The target is a PilT protein domain protein from Metallosphaera, and the sequence used here may be a single domain of it. The site is a mostly helical surface that mixes charged side chains, serines and nonpolar residues. The binder is an antibody Fv, numbered sequentially along each chain rather than by an antibody scheme. Nothing here is measured: structures and effects on binding alike come from a model.

The target sequence is MRVLLDTSFVLPVLGVEVKGTESSLERLSSHEVFFSEISMLEALWVLKKMSKSGTRVDMKRVKEGLLSLSGFKRVKTPLRVFYLARLNQDRHRDMIDLTLYFTALSLNMKFLTLDKELERIDDKGVIIHDLPP

The starting design is VH: QVQLQQSGAEVKKPGSSVKVSCKASGGSFRSGYTSWVRQAPGQGLEWMGGINTILGTANYAQKFQGRVTITADESTSTAYMELSSLRSEDTAVYYCAQRFNFLRYFLYWGKGTLVTVSS VL: SYVLTQPPSASGTPGQRVAISCSGSNSNDGDYPFHWYQQLPGAAPKLLIYSNKVRRSGVPDRFSGSNSGTSASLAISRLQSEDEADYYCAAYDDSSDAHVFGGGTKVTVL

Structure prediction before any mutation:
């Protein structure tokens, strides 16, 4: 299966535990896994927030995670996706989620996310919440 | 599904070396960390070392430093463990085990390779 | 040198609950997560529980993990004959970049 990771599924690769991702992490090697630099930037903001709130960030795990991502495939978001995300911003509050969703749709991928609200706009059925065995 | 296929059983004389292979299929070898874990008859599991397939760098348990060499061939998705200066105490089943580099637990295990060291 | 200590054996009758302890040596850098492997007779180890209490997909819910401080426990409720195996706790020692296994616990179903 060709699958684009939402930021919630990138964060555990960087050593940040996210409840509900565990079974998918077990199954990554059985799929063609993609990630976006958009999720990388969002992950950096999450790490910054954690540090500001006094939550420990394990930079050794972050470094190892960044190296692990080089074994996955990086996507380039088509420019038209930014237009589609802007057109649909009234339908969902999170512009990053919209951009990643339309990236997956445009590149003929499934979109692995914990965001159930995004299902409202998923007419083509590209959203999944867990990787199959 | 990731599968780890190990080379066959070996009988070796003391003082010789053995090289065991572990070929991965059905997954991404490049994102992985492949370890070797041995088990002597009636004994527990003993971690020997492993290799990061992205960096190509190996690390070893202190007990085995100087005797064990772990390598990987990315083009064939195969890891190797070579143990030198064999003694009778090295008689064991040698498992390869694999995880993603960012994990700290093994997801996949080979079926093991029996190495018998005897005169 | 980080060390994990397990009892060498545990036993129970079918339907009972069996618990296996695992004690880590002291560390000033905090507590390492515990993982549990099952080794059936004649088989390779397989992962049961990781990160203290997360069951691997396909593992029955009668297997559970818990942790407190430097120690962990694997519990098997509703013990069945196929649970007769060796069980190993494991952790990763960040200071030495080494995987560590406990000595193993042989579970016997009477």
């Amino acid at each position: 299966m060709r699958v684009l990771l939402d930021t919630s599924f990138v964060l555990p690769v960087l050593g940040v535990e996210v409840k509900g991702t565990e079974s998918s992490l077990e199954r990554l090697s059985s799929h063609e896994v993609f990630f976006s630099e958009i999720s990388m930037l969002e992950a950096l903001w999450v790490l910054k927030k954690m540090s500001k709130s006094g939550t420990r960030v394990d930079m050794k795990r972050v470094k190892e995670g960044l190296l692990s991502l080089s074994g996955f495939k990086r996507v380039k978001t088509p420019l038209r996706v930014f237009y589609l995300a802007r057109l649909n911003q009234d339908r969902h509050r999170d512009m990053i989620d919209l951009t990643l969703y339309f990236t997956a749709l445009s590149l003929n991928m499934k979109f692995l996310t914990l965001d159930k609200e995004l299902e409202r706009i998923d007419d083509k059925g590209v959203i999944i919440h867990d990787l199959p065995p | 599904q990731v599968q780890l296929q190990q080379s066959g059983a070996e009988v070796k004389k003391p003082g010789s070396s053995v090289k065991v292979s572990c070929k991965a299929s059905g997954g991404s070898f490049r994102s992985g960390y492949t370890s070797w874990v041995r088990q002597a008859p009636g004994q527990g599991l003993e971690w020997m070392g492993g290799i990061n397939t992205i960096l190509g760098t190996a690390n070893y348990a202190q007990k085995f430093q100087g005797r064990v060499t772990i390598t990987a061939d990315e083009s064939t998705s195969t890891a190797y463990m070579e143990l030198s200066s064999l003694r009778s105490e090295d008689t064991a089943v040698y498992y390869c085990a694999q995880r993603f580099n960012f994990l700290r637990y093994f997801l996949y295990w080979g079926k093991g390779t029996l190495v018998t060291v005897s005169s | 040198s980080y060390v994990l200590t397990q009892p060498p054996s545990a036993s129970g009758t079918p339907g009972q609950r069996v618990a296996i302890s695992c004690s880590g040596s002291n560390s000033n850098d905090g507590d390492y997560p515990f993982h549990w492997y099952q080794q059936l007779p004649g088989a390779a180890p397989k992962l049961l529980i990781y990160s203290n209490k997360v069951r691997r997909s396909g593992v029955p819910d009668r297997f559970s993990g818990s942790n407190s401080g430097t120690s962990a426990s694997l519990a098997i409720s509703r013990l069945q004959s196929e649970d007769e195996a060796d069980y190993y706790c494991a952790a990763y020692d960040d200071s030495s970049d080494a995987h560590v296994f406990g000595g193993g616990t042989k579970v016997t179903v009477l």

In the starting complex, heavy-chain CDR-H3 rests F100 and F102 against the target and extends R104 toward a pair of charged residues. Light-chain Y50 and CDR-L2 gather around target E22 and E26, while light-chain D97 forms a salt bridge with target K60. Each candidate is made from the best design so far and compared with it.

The first candidate, heavy-chain G26->R/R104->E, is predicted to destabilize the complex greatly. G26, in CDR-H1, has no steady contact, whereas R104 forms a salt bridge with target E64 and lies against the like-charged target R61. Glutamate might suit R61, but it would repel E64. The model cannot place this binder with confidence, and the two swaps share an undivided responsibility.

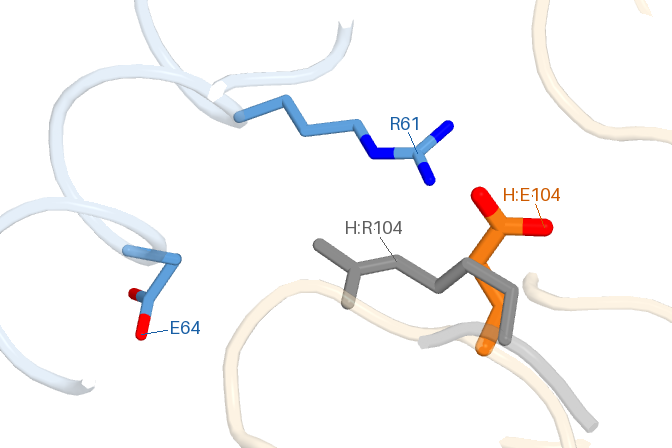
Heavy-chain R104->E beside target R61 and E64, with the old side chain in gray, the new one in orange and target residues in blue. The close-ups each come from a single predicted structure, whose polar contacts are dashed; a bond that most other predictions lack is treated as absent in the text.

Heavy-chain F100->V is predicted to bind far more weakly. The phenylalanine lies against target L28 and S29, and with valine no reliable pose emerges. Valine is also nonpolar, so the likely deficit is the reach and broad face of the ring.

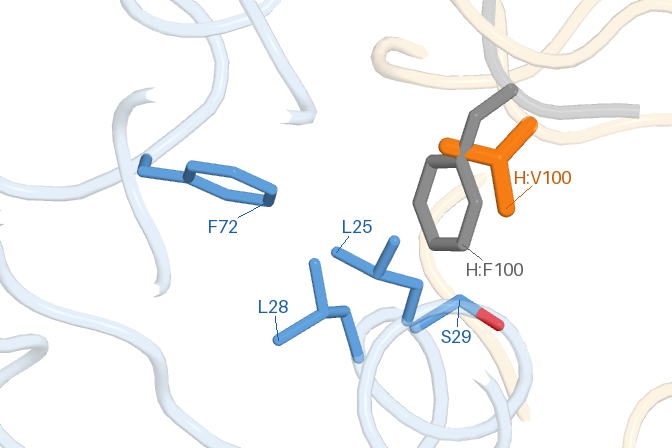
Heavy-chain F100->V near target L25, L28, S29 and F72.

Heavy-chain F102->Y/light-chain S57->W leaves predicted binding about the same. Tyrosine keeps the contact with target V13, adds target L25, L28 and S68, and hydrogen bonds to the L25 backbone. In CDR-L2, tryptophan gives up the serine's hydrogen bonds to target E26 and R27 and leans on target P133. The pose shifts, bringing light-chain D94 into a salt bridge with target R61 while loosening heavy-chain F100 from target L28 and heavy-chain Y108 from target S29. Gains and losses may cancel, and the swaps are not kept.

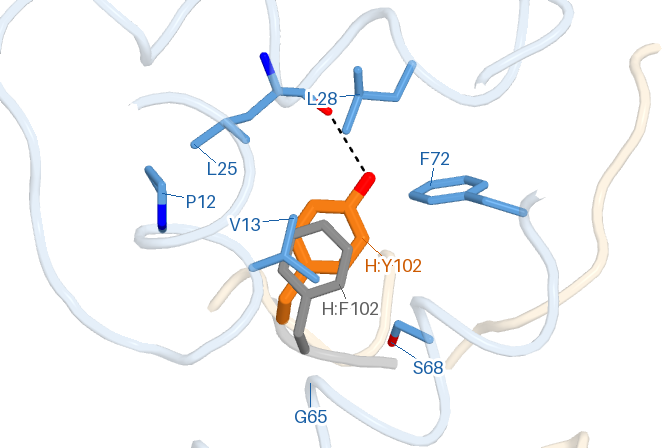
Heavy-chain F102->Y among target V13, L25, L28, S68 and F72.

With heavy-chain G26->S/light-chain Y50->E, the complex is predicted to be much less stable. Y50, a framework residue, touches target E22 and E26 and hydrogen bonds to the backbone of the former and to the latter. A glutamate there would bring negative charge to an acidic patch, which could explain why no dependable pose is found, although the glycine swap may also contribute.

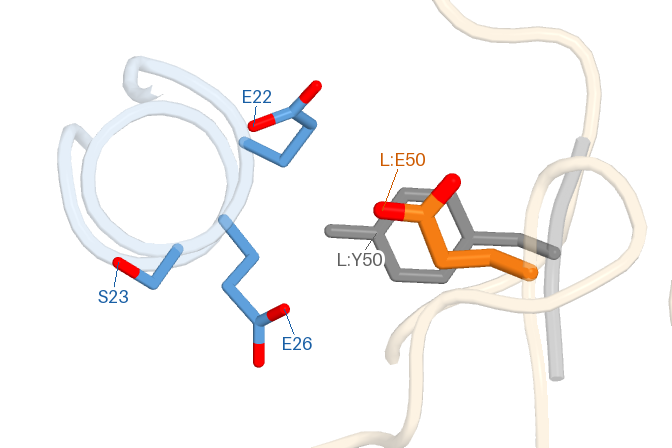
Light-chain Y50->E beside target E22, S23 and E26.

Light-chain S57->F alone makes no appreciable difference to predicted binding. Like tryptophan, phenylalanine exchanges the hydrogen bonds to target E26 and R27 for contact with target P133. Either those bonds are worth little or the nonpolar contact repays their loss.

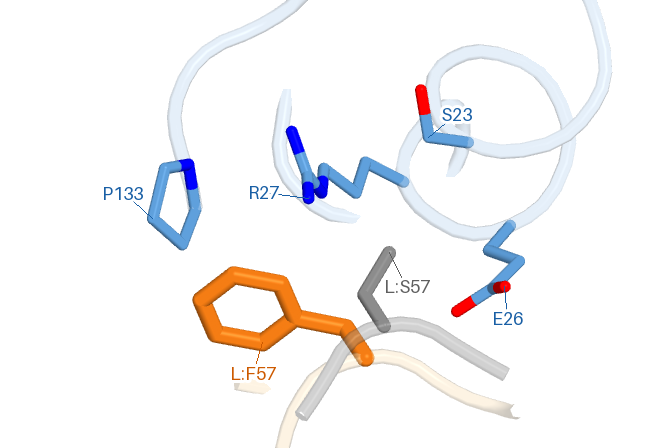
Light-chain S57->F with target S23, E26, R27 and P133.

Heavy-chain R104->D/light-chain R56->T is expected to hurt badly. The swaps remove the arginines that pair with target E64 and E26, respectively, and the binder no longer settles into a credible pose. Losing positive charge opposite these glutamates is a plausible cause, but the part played by R56 cannot be separated.

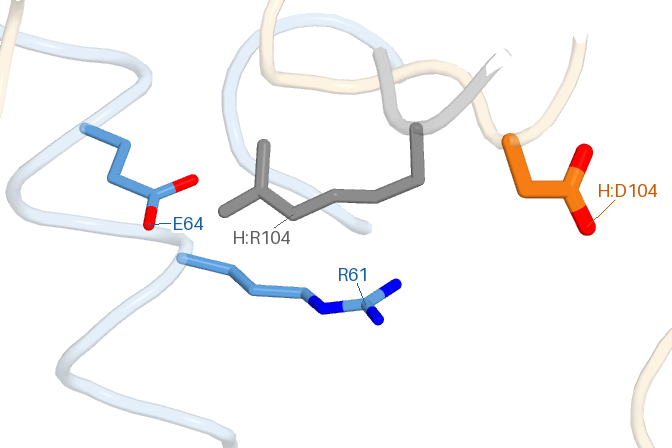
Heavy-chain R104->D with target R61 and E64.

Heavy-chain S28->T/G32->L, both in CDR-H1, is predicted to boost binding. The serine only grazes target S29, while the threonine makes a backbone-to-backbone hydrogen bond with it and hydrogen bonds to the main chain of target S29 and H31. Position 32 has no steady target contact as either glycine or leucine. Elsewhere, heavy-chain S31 settles against target S68 and bonds to its backbone, and light-chain D94 pairs with target R61. A branched threonine and the replacement of a flexible glycine could each steady the loop, so neither earns the credit alone. Both are carried forward in the new best design so far.

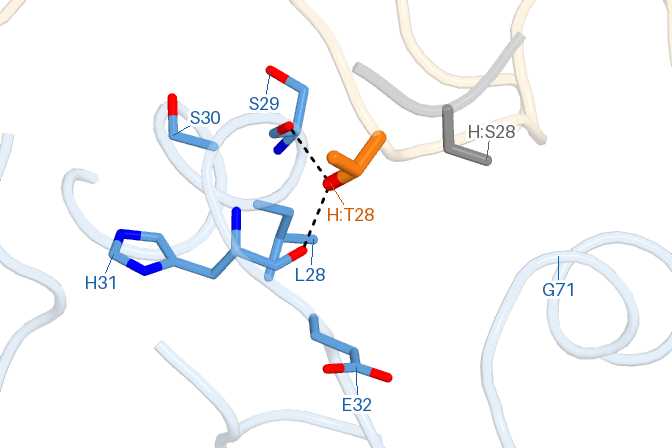
Heavy-chain S28->T near target S29, S30, H31 and G71.

Heavy-chain T28->N is predicted to bind worse. Asparagine bonds to the backbone of target G71 in place of S29 and H31. Heavy-chain F29 loses its hold on target S29 and F72, and heavy-chain S31 no longer rests on target S68, despite new contacts from heavy-chain F102 and Y108. Polarity alone seems insufficient at position 28, where threonine's short reach may hold the loop in better register. Threonine stays.

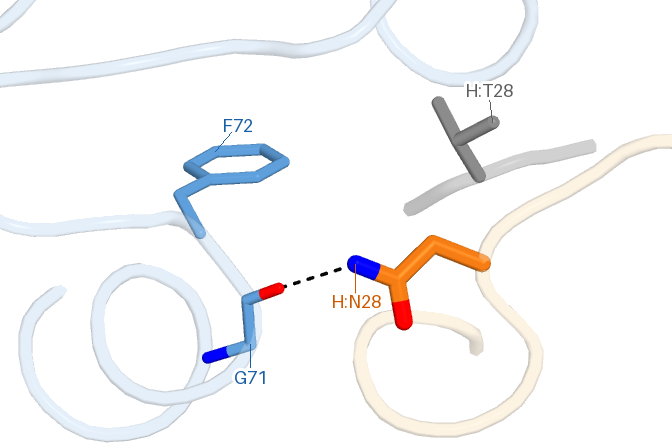
Heavy-chain T28->N near target G71 and F72, with the old binder laid onto the new pose.

For light-chain S57->N, predicted binding is essentially unchanged. Asparagine preserves the hydrogen bonds to target E26 and R27 and also nestles against target S23 and R27. The additional contact brings no evident benefit, and serine is retained.

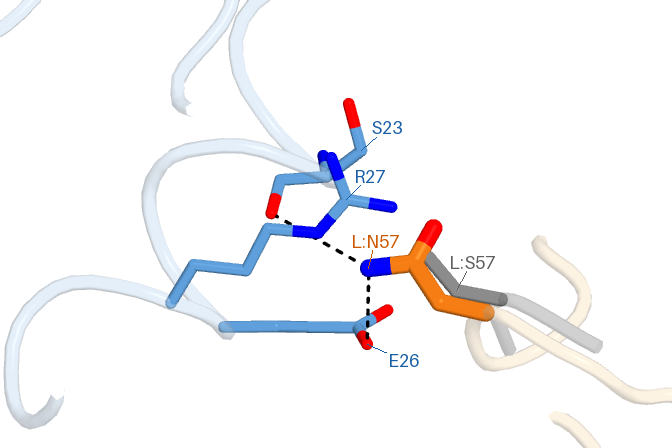
Light-chain S57->N beside target S23, E26 and R27.

Heavy-chain R104->D, now on its own, is predicted to diminish binding sharply. The arginine's salt bridge with target E64 is given up, and the model finds no trustworthy pose. This swap is therefore damaging without any change to light-chain R56. Together with the glutamate candidate, it suggests that a long, positive side chain reaching E64 matters more than relief of the repulsion from target R61.

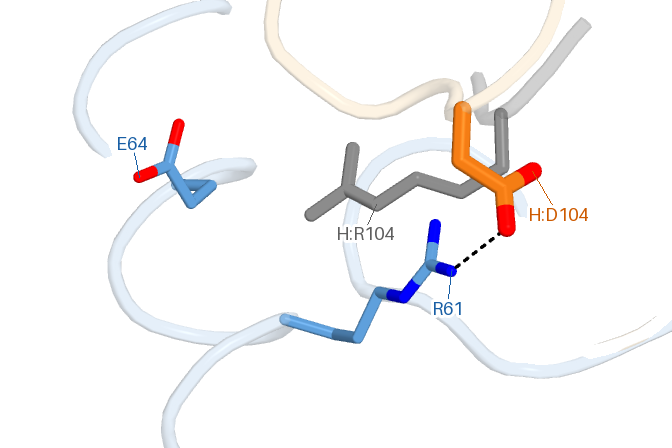
Heavy-chain R104->D opposite target R61 and E64.

Light-chain Y50->L/S57->T is predicted to bind about as well as the best design so far. Leucine still covers target E22 and E26 but lacks the tyrosine's hydrogen bond to E26. Threonine keeps the serine's bonds and reaches target P133, while heavy-chain T28 loses part of its backbone bonding. In this combination, at least, a neutral side chain that fills the space appears adequate at position 50. Neither swap is adopted.

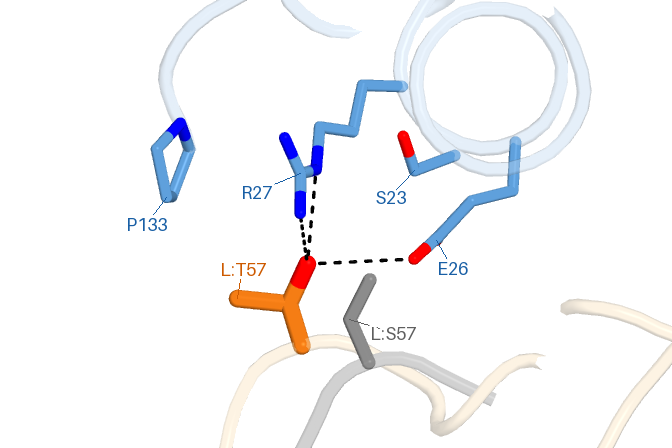
Light-chain S57->T with target S23, E26, R27 and P133.

Heavy-chain N101->T is predicted to stabilize the complex. This CDR-H3 asparagine merely brushes target E64 and S68, whereas threonine hydrogen bonds to S68. The neighbouring heavy-chain F102 gains a backbone hydrogen bond to target R61, although light-chain D94 loses its salt bridge to that residue. A compact side chain with a hydroxyl seems well matched to the nearby serine and may also help seat the loop. The swap joins T28 and L32 in the best design so far.

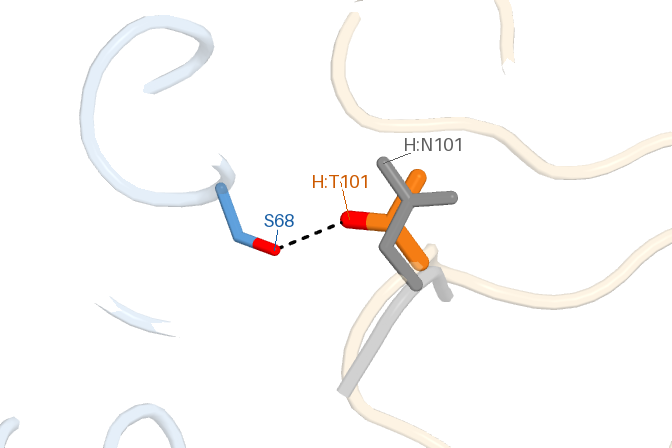
Heavy-chain N101->T beside target S68.

Heavy-chain F102->W is predicted to bind much worse. The phenylalanine by now sits among target V13, L28, S68 and F72. Tryptophan keeps these neighbours and adds target L25, with a hydrogen bond to its backbone, but loses the backbone bond to target R61. Heavy-chain F29 and F100 both come away from target L28, and heavy-chain T28 releases target H31, while CDR-H2 gains contacts around target E64, L67 and S68. Tyrosine also reached L25, without a net penalty in its paired candidate, so the trouble is probably the larger double ring displacing its neighbours.

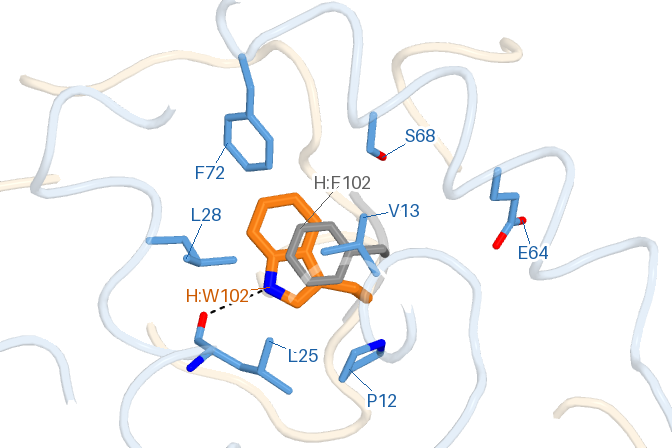
Heavy-chain F102->W among target V13, L25, L28, S68 and F72.

A large loss of binding is predicted for heavy-chain Y33->T/F100->R. Y33, in CDR-H1, has no steady target contact, while F100 covers target L28 and S29. No convincing pose remains. Arginine is a poor chemical match for a leucine surface, and the result agrees with the valine candidate in suggesting a need for the ring, though removing Y33 could also disturb the binder's own loops.

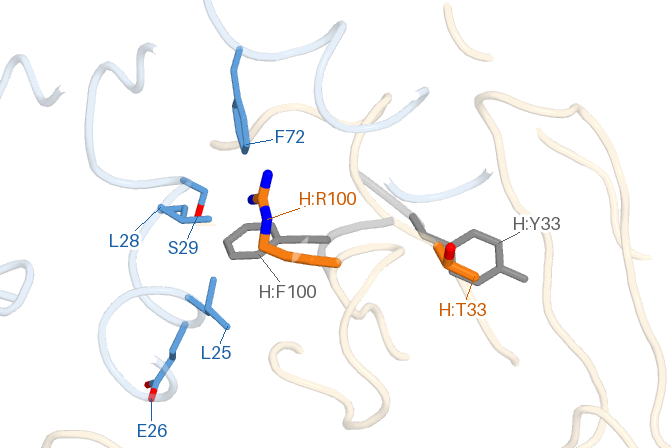
Heavy-chain F100->R/Y33->T with target L25, E26, L28, S29 and F72.

Heavy-chain I54->A/T101->N is expected to hurt. In CDR-H2, isoleucine only skims target L67, S70 and G71, and alanine comes to rest on L67. The restored asparagine touches target E64 but forfeits the hydrogen bond to S68. CDR-H1 also rearranges: heavy-chain T28 and R30 find contacts around target S70, G71 and F72, but T28 loses backbone bonds to target S29 and H31, and heavy-chain F29 leaves target L28. Undoing a favorable swap probably contributes, though this pair cannot show how much.

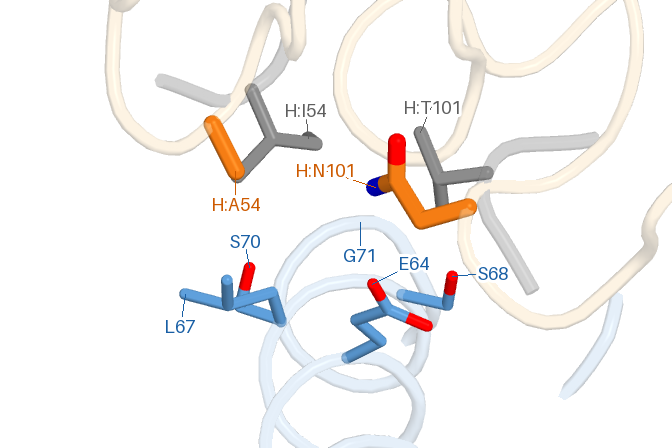
Heavy-chain T101->N/I54->A near target E64, L67, S68, S70 and G71.

Heavy-chain I54->A by itself is predicted to bind more weakly. Alanine again touches target L67, and heavy-chain Y108 gains contact with target S29. However, heavy-chain T28 loses the same backbone bonds, and heavy-chain F102 parts from target F72. The isoleucine's bulk may help set the angle at which the binder sits, despite its faint direct contact, and it is kept.

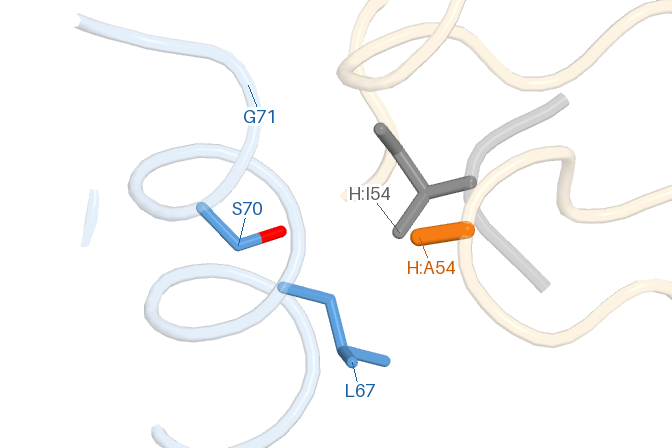
Heavy-chain I54->A beside target L67, S70 and G71.

Heavy-chain N52->I is predicted to destabilize the complex severely. Neither side chain at this CDR-H2 position makes steady contact with the target, and the only loss seen is between heavy-chain F29 and target S29. The contacts do not explain so large an effect, although asparagine may support the loop's shape.

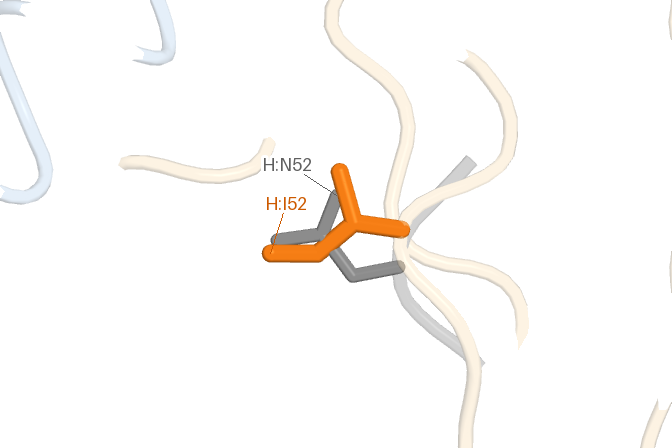
Heavy-chain N52->I, with no target residue close enough to be drawn.

The best design overall carries heavy-chain S28->T/G32->L/N101->T and an unchanged light chain. It is predicted to bind far more tightly than the starting design, with moderate confidence in the modelled interface.

Its sequence is VH: QVQLQQSGAEVKKPGSSVKVSCKASGGTFRSLYTSWVRQAPGQGLEWMGGINTILGTANYAQKFQGRVTITADESTSTAYMELSSLRSEDTAVYYCAQRFTFLRYFLYWGKGTLVTVSS VL: SYVLTQPPSASGTPGQRVAISCSGSNSNDGDYPFHWYQQLPGAAPKLLIYSNKVRRSGVPDRFSGSNSGTSASLAISRLQSEDEADYYCAAYDDSSDAHVFGGGTKVTVL

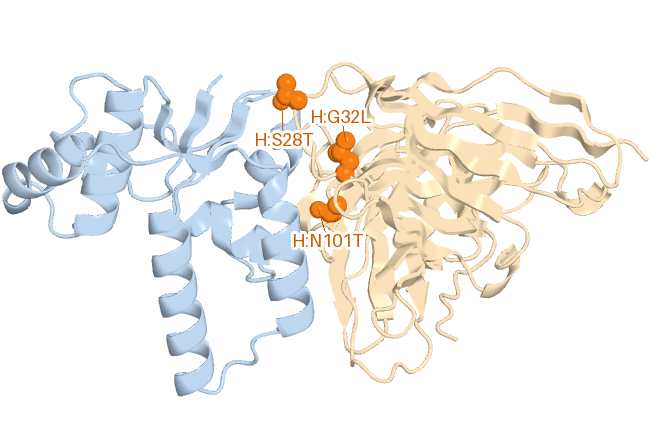
The whole final complex, with the target in pale blue, the binder in pale orange and the side chains that differ from the start as orange spheres.

Against this target, the predictions favor phenylalanines at heavy-chain 100 and 102, which join heavy-chain F29 over the patch formed by target V13, L28, S29 and F72. They favor small hydroxyl-bearing side chains nearby: threonine at heavy-chain 28, tested together with L32, for the backbone of target S29 and H31, and threonine at heavy-chain 101 for target S68. Heavy-chain 104 is best left as an arginine reaching target E64, and heavy-chain N52 and I54 are worth keeping although they make little direct contact. The light chain appears more permissive around target E22 and E26, where position 57 accepts polar or aromatic residues and position 50 accepts tyrosine or, alongside T57, leucine. The changes to avoid, on these predictions, are an acid at heavy-chain 104 and probably at light-chain 50, loss of the ring at heavy-chain 100, tryptophan at heavy-chain 102, and new contacts that come at the cost of CDR-H1's hold on the target.